# Side-chain changes in a minibinder against a LysR-type protein

The surface covered by the binder was a largely nonpolar patch where a helical stretch lay beside several β-strands, with polar and charged side chains at its rim. It belonged to an HTH lysR-type domain-containing protein from the Klebsiella/Raoultella group.

Target sequence, possibly a single domain: MRIDDIDALLATVQFSSLNQAAEYLGITQSAITRRLQRLEQELNVTLLERQTRPLTLTAAGHRVYEQCLSIKRETKKLYSLLDPEGEPRGALRLGVPQSLSEIALPAALSALSQQFPGLSPQITCGWSGQLQRRLENGELDGMLAMGPAQQSFAEGYSGRLLCPRRWCRSSAGV

Starting binder, 66 residues: NFPDETDRYAQRFVDLMMYAVEILMADYVEEHGPEGGLSDIPPPSPERVDEIADELIRRMEELDAQ

Folding the sequences together gives this model.
């Protein structure tokens, strides 16, 4: 199994188009098709519903895609082993509550990009339960949640109260 | 393993979002009074976004120096 084949699957899902994924990877459409077919042959499964538009994953394809994300993350860790203090590079997958994405996200992304110009943030907006499931499945590197206490987060993750939905409803000064 | 490199950058993003929300809440309270919630805050203008981003960078640099 080649990393190039994993990259082909990941790009195809990202763009829902073989042509756009091939352009992103700098290869021909025939080359990305061969990489995907090689991956399917090695796993002995069909990963893509090629009859749908846009392209979608099969049920097996969803599971394989999730595992490929984890593999790619571990590969990035391997490449950074010898230079852990180097400038950060690569994708950073982040979940953001829908309510915050319009107000705070532009400034936060601008500041993050200026501090770490080689970092590529990939933002998923959604509700706390959906985002938490993605974080636990290894699909996100971090997330924001709106909620009461740190104990509402899954095991192995930490969090803190960002702000209540209504900061001025309580006269108790919380 | 070196598990905290990605976590460190994810935490940095969370911190930046928190500070941005705090700034935007302060702007809203100053303009409209202390009553409200996140859904009441309008999206900032592009100029305000730039100002907030600069403030976020300054705050993070000060925290890193400690």

The binder's first helix lay across the patch, a loop followed, and its second helix rested on the target's helical stretch. All structures and effects described here came from computed predictions of the interface, not from measurement. Each variant was made from the parent sequence, meaning the best design up to that point, and was compared with it.

## V21A and L38M

The variant combining V21A in the first helix with L38M in the loop ranked lower. Binder L38 had rested against target L100, M146, C163 and W167, while V21 only grazed the target. The variant could not be placed reliably, and neither change could be blamed alone.

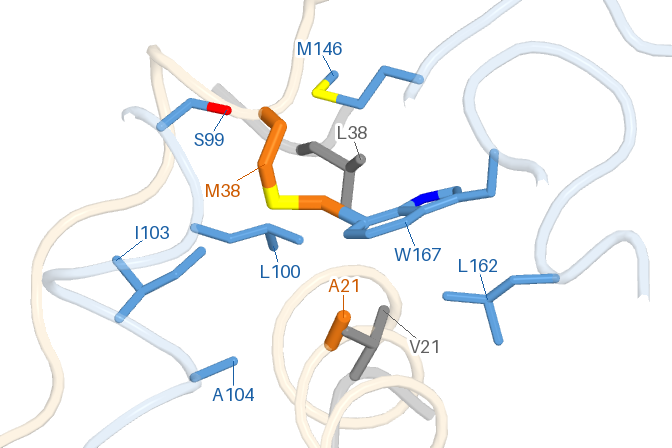
V21A and L38M are shown near target L100, M146 and W167, with old side chains gray, new ones orange and target residues blue. These views use one predicted model apiece and draw its polar contacts as dashes; some don't hold up in repeat predictions, and the text doesn't count them.

## E5N and P44L

Together, E5N and P44L lowered the ranking. In the first helix, N5 lost the glutamate's hydrogen bond to target S80. In the loop, L44 only brushed target I103, where proline had packed. The binder shifted and other loop contacts loosened, so either change may have contributed.

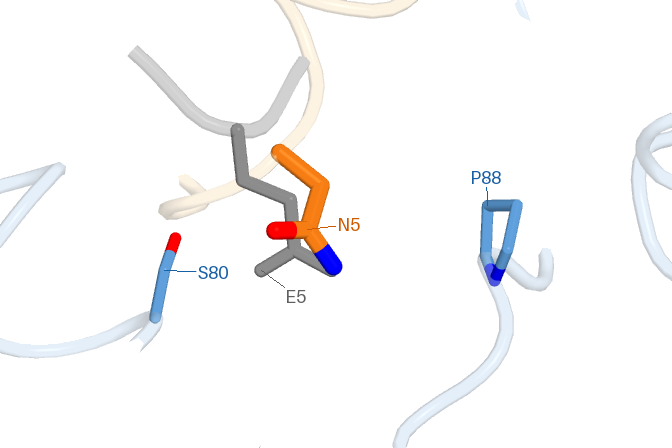
E5N is shown near target S80 and P88, with the old binder overlaid on the new pose.

## F13L

F13L ranked below the parent sequence. From the first helix, the phenylalanine had reached into a pocket of target L94, V96, L105, L112 and L144. With leucine, no dependable placement emerged, suggesting that the smaller side chain filled this nonpolar pocket less well.

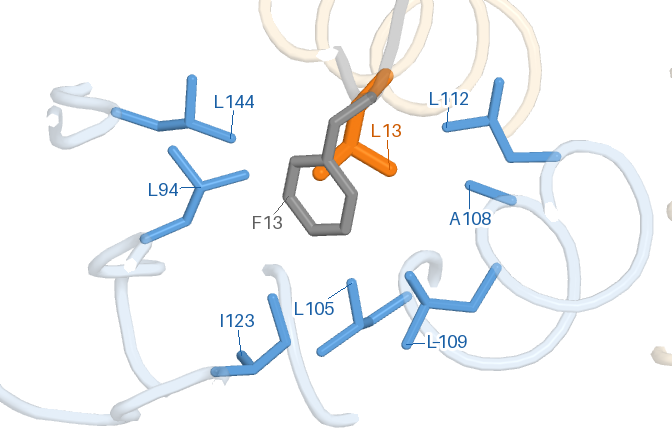
F13L is shown among target L94, L105, L112 and L144.

## V49L

A lower rank followed V49L in the second helix. Valine had touched both P106 and A107 of the target, whereas leucine kept only P106. The compact valine probably fitted this helical surface more closely.

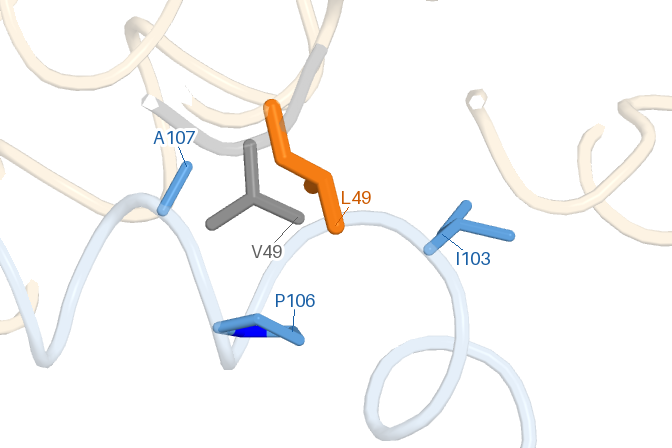
V49L is shown beside target I103, P106 and A107.

## I57L

I57L ranked about level with the parent sequence and was not kept. Both isomers reached target A111 and Q114 from the second helix, which may explain the tolerance despite a shift in pose.

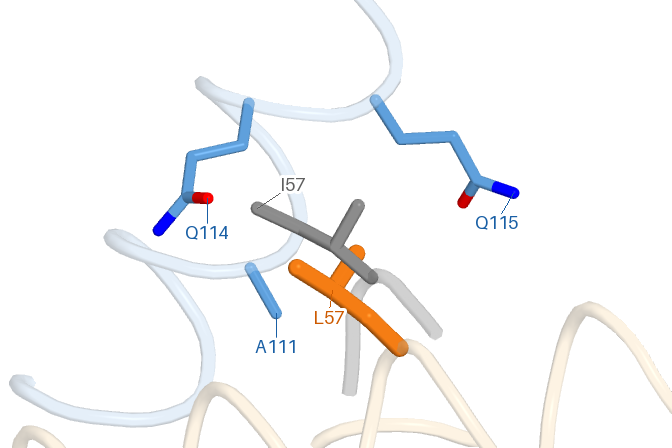
I57L is shown with target A111, Q114 and Q115.

## L16M and L56N

With L16M and L56N, the design ranked far higher and became the parent sequence. In the first helix, M16 retained leucine's contacts with target A108, A111 and L112. In the second, N56 kept target A111 but lost A107. Flexible methionine may have settled more comfortably, but the contacts did not explain the gain, and neither change was tested alone.

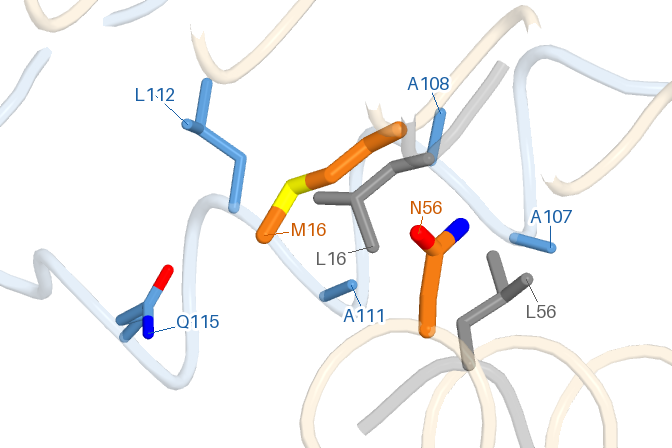
L16M and L56N are shown against target A107, A108, A111 and L112.

## R12K

R12K, in the first helix, ranked far lower. Lysine preserved the positive charge and the contact with target F116 but lost the hydrogen bond to target Q115. Arginine's longer reach and guanidinium group therefore seemed to matter beyond charge alone.

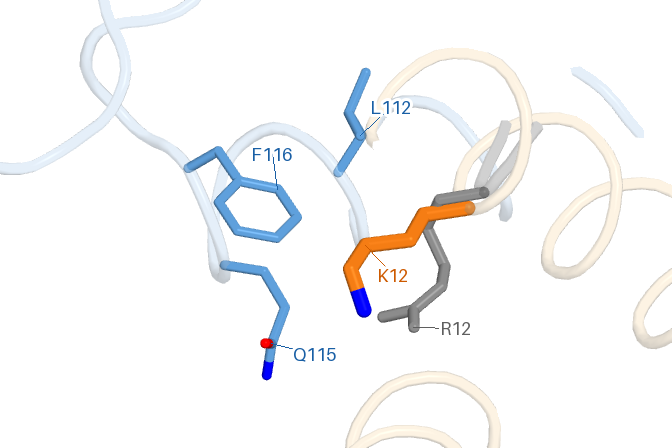
R12K is shown near target L112, Q115 and F116.

## A10Y and P42M

Pairing A10Y with P42M gave a lower rank. Binder A10 had just skimmed the target's strands, whereas tyrosine pressed on target L94 and G142 and hydrogen-bonded to nearby backbone. Binder T6 and Y9 lost contacts, so the ring may have displaced its neighbours. Loop position 42 remained marginal to the interface.

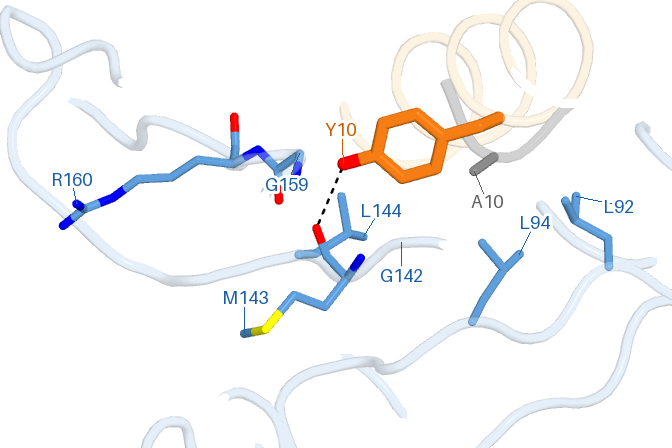
A10Y is shown with target L94, G142, M143, G159 and R160.

## D15Y

The ranking fell sharply with D15Y. The first-helix aspartate had formed a salt bridge with target R160, which tyrosine scarcely reached in the shifted pose. Losing the charge pair was a plausible cause.

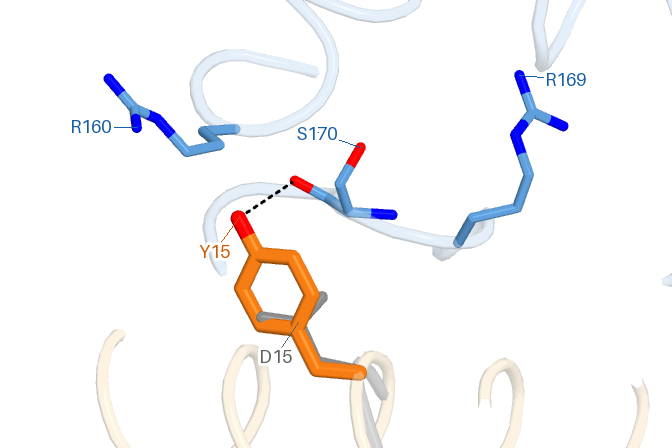
D15Y is shown near target R160, R169 and S170, with the old binder overlaid on the new pose.

## R12M and M17V

The variant carrying R12M and M17V ranked far lower. Binder M12 lacked the hydrogen bond to target Q115. Further along the helix, the shorter V17 kept target A108 and L144 but no longer reached L100, A104 or L105. Both losses could have mattered.

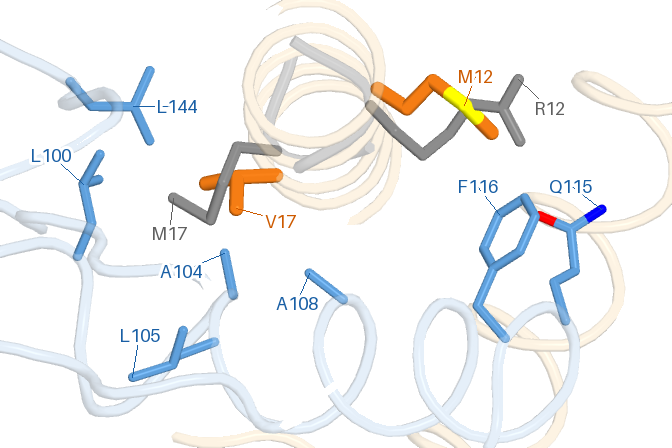
R12M and M17V are shown with target L100, A104, L105, Q115 and F116.

## E5R and Y9W

E5R with Y9W placed far below the parent sequence. Binder R5 gained hydrogen bonds to the backbone of target P84 and G86, while W9 kept target P88 and F116 but lost L92 and L119. The pose moved, and the new polar bonds perhaps failed to offset the lost packing.

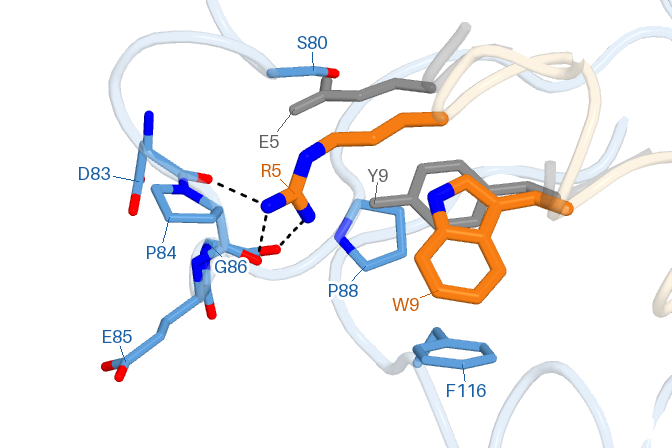
E5R and Y9W are shown near target S80, P84, G86, P88 and F116.

## R12E

R12E ranked much lower. Glutamate reversed the charge and still lay against target F116, but the binder shifted. As with lysine and methionine, the hydrogen bond to target Q115 disappeared, making it the likeliest shared explanation.

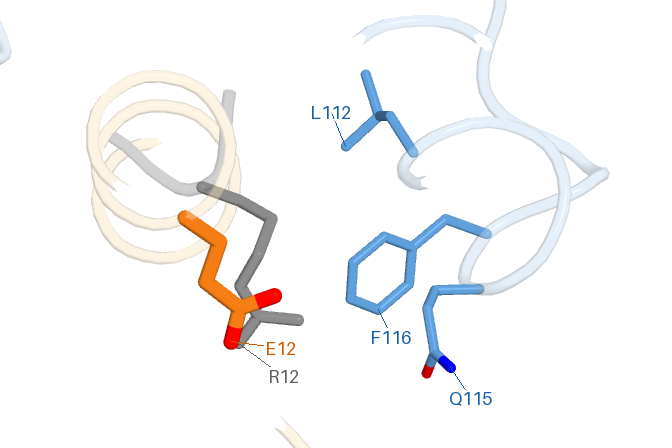
R12E is shown beside target L112, Q115 and F116.

## A10M

A10M brought a large drop in rank. Methionine packed against target L94 and G142, which alanine had hardly touched, and the binder moved. Together with the tyrosine variant, this suggested little room for bulk here.

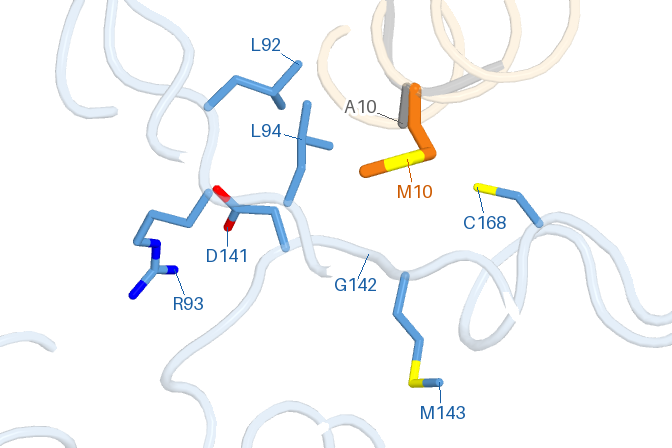
A10M is shown near target L92, L94 and G142, with the old binder overlaid on the new pose.

## D7I and D15E

Combined, D7I and D15E ranked far lower. Binder I7 lost a faint contact with target D141, and E15 lost the salt bridge to target R160 despite keeping its charge. Side-chain length may have mattered at position 15, although that change was not isolated.

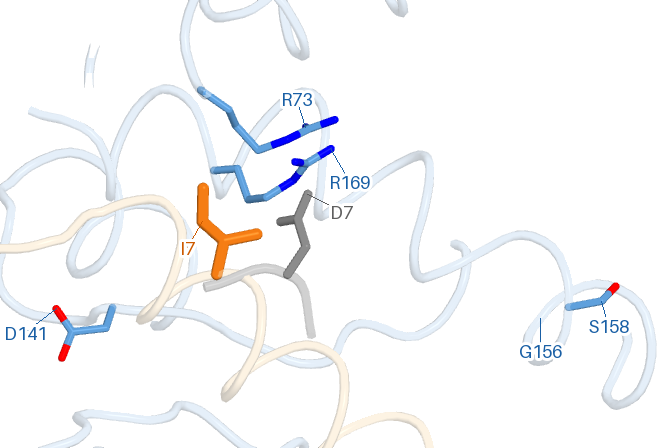
D7I is shown with target R73, D141 and S158.

## G37Y

G37Y ranked higher and was carried forward. The loop glycine had grazed target W167, while tyrosine grazed target F153 in a shifted pose, and binder L38 regained target L100. With so little direct contact, the benefit may have come from repositioning the loop.

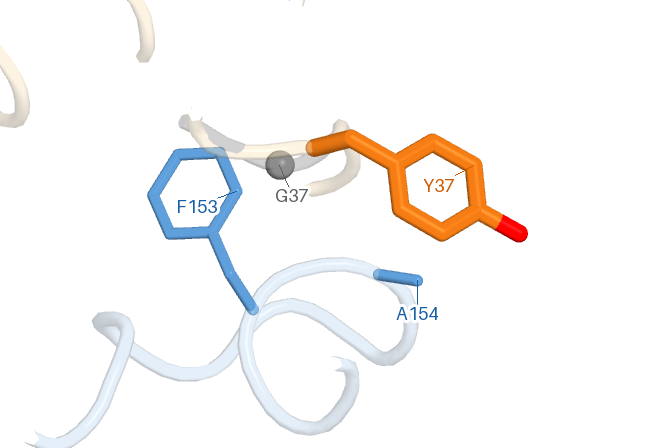
G37Y is shown near target F153 and A154, with the old binder overlaid on the new pose.

## D64E

D64E, near the end of the second helix, ranked far below the parent sequence. Aspartate had only brushed target Q115, and glutamate made no lasting contact. The pose shifted, with contacts both gained and lost elsewhere, leaving the size of the drop unexplained.

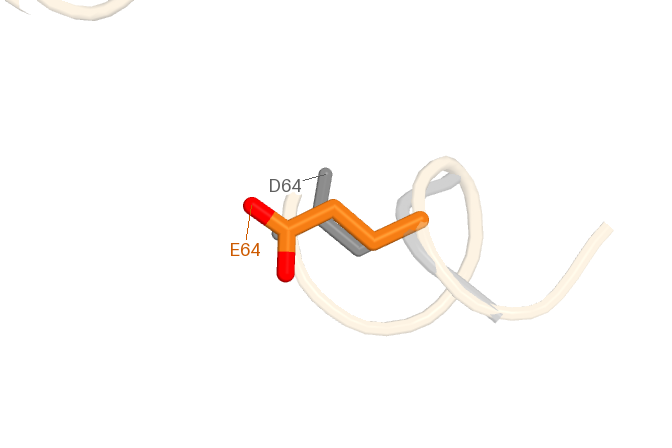
D64E is shown with the old binder overlaid on the new pose and no target residue near enough to draw.

## G36L and V49I

A far lower rank resulted from G36L with V49I. In the loop, L36 met target W167, whereas glycine had lain near F153, and binder M25 switched partners in the same way. Binder I49 kept valine's contacts with target P106 and A107, but neighbouring A53 lost target A107. Extra bulk at either site may have disturbed the fit.

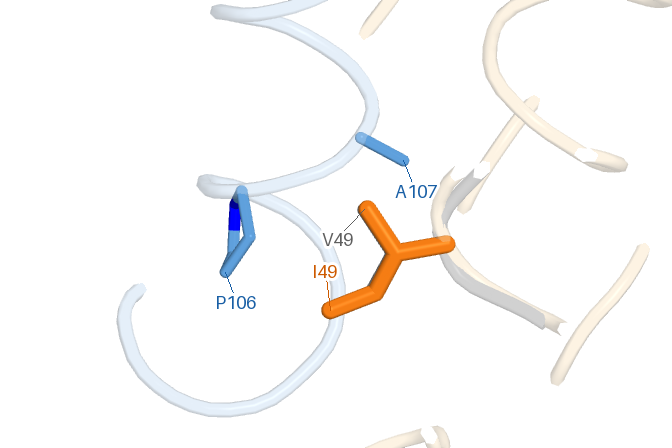
V49I is shown beside target P106 and A107, with the old binder overlaid on the new pose.

## F2P

With F2P, the design ranked higher and replaced the parent sequence. Near the N-terminus, phenylalanine had made no stable contact, and proline only lightly touched target R165. The pose shifted, bringing binder A10 and Q11 onto target L161 and binder V14 onto target R160, so the benefit was probably indirect.

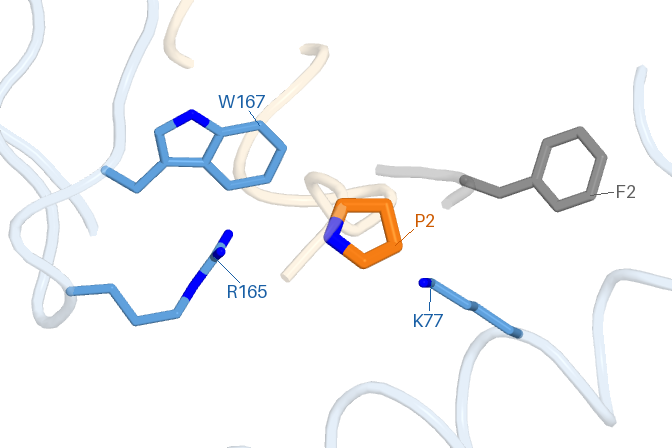
F2P is shown near target K77, R165 and W167, with the old binder overlaid on the new pose.

## The design with F2P, L16M, G37Y and L56N

The best design overall carried these four changes, ranked far higher than the start and had a confidently predicted interface.

Final sequence: NPPDETDRYAQRFVDMMMYAVEILMADYVEEHGPEGYLSDIPPPSPERVDEIADENIRRMEELDAQ

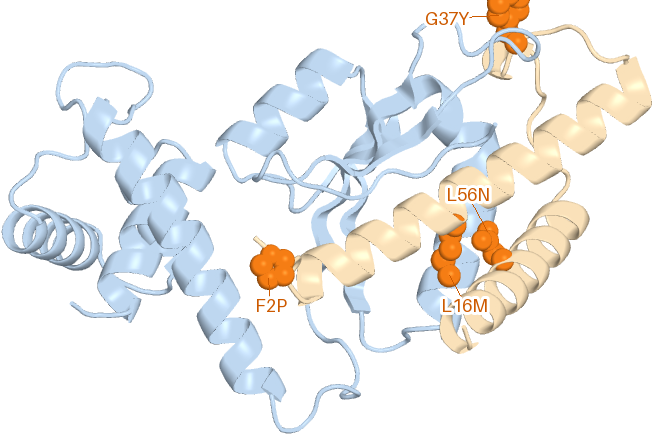
The final complex is shown with the target pale blue, the binder pale orange and the changed side chains as orange spheres.

## What the predictions favored

The predictions favored a nonpolar face on the binder's first helix: aromatic F13 in the pocket around target L94, L105 and L112, long M17 reaching target L100 and L144, and Y9 against target F116. Of these, only F13 was tested alone. M16 on the target helix was favored jointly with N56.

At the rim, arginine was preferred at binder position 12, where it hydrogen-bonded to target Q115. Aspartate was preferred at 15, although its salt bridge to target R160 was not among the final contacts. The second helix suited compact V49 against target P106 and A107, with isoleucine or leucine at 57. Binder P2 and Y37 seemed to help through positioning, with the final loop lying along target Q150 to F153.

The predictions disfavored bulk at binder position 10, a smaller side chain at 13, leucine at 49 and every tested replacement of R12 or D15, even when a change preserved charge or added contacts.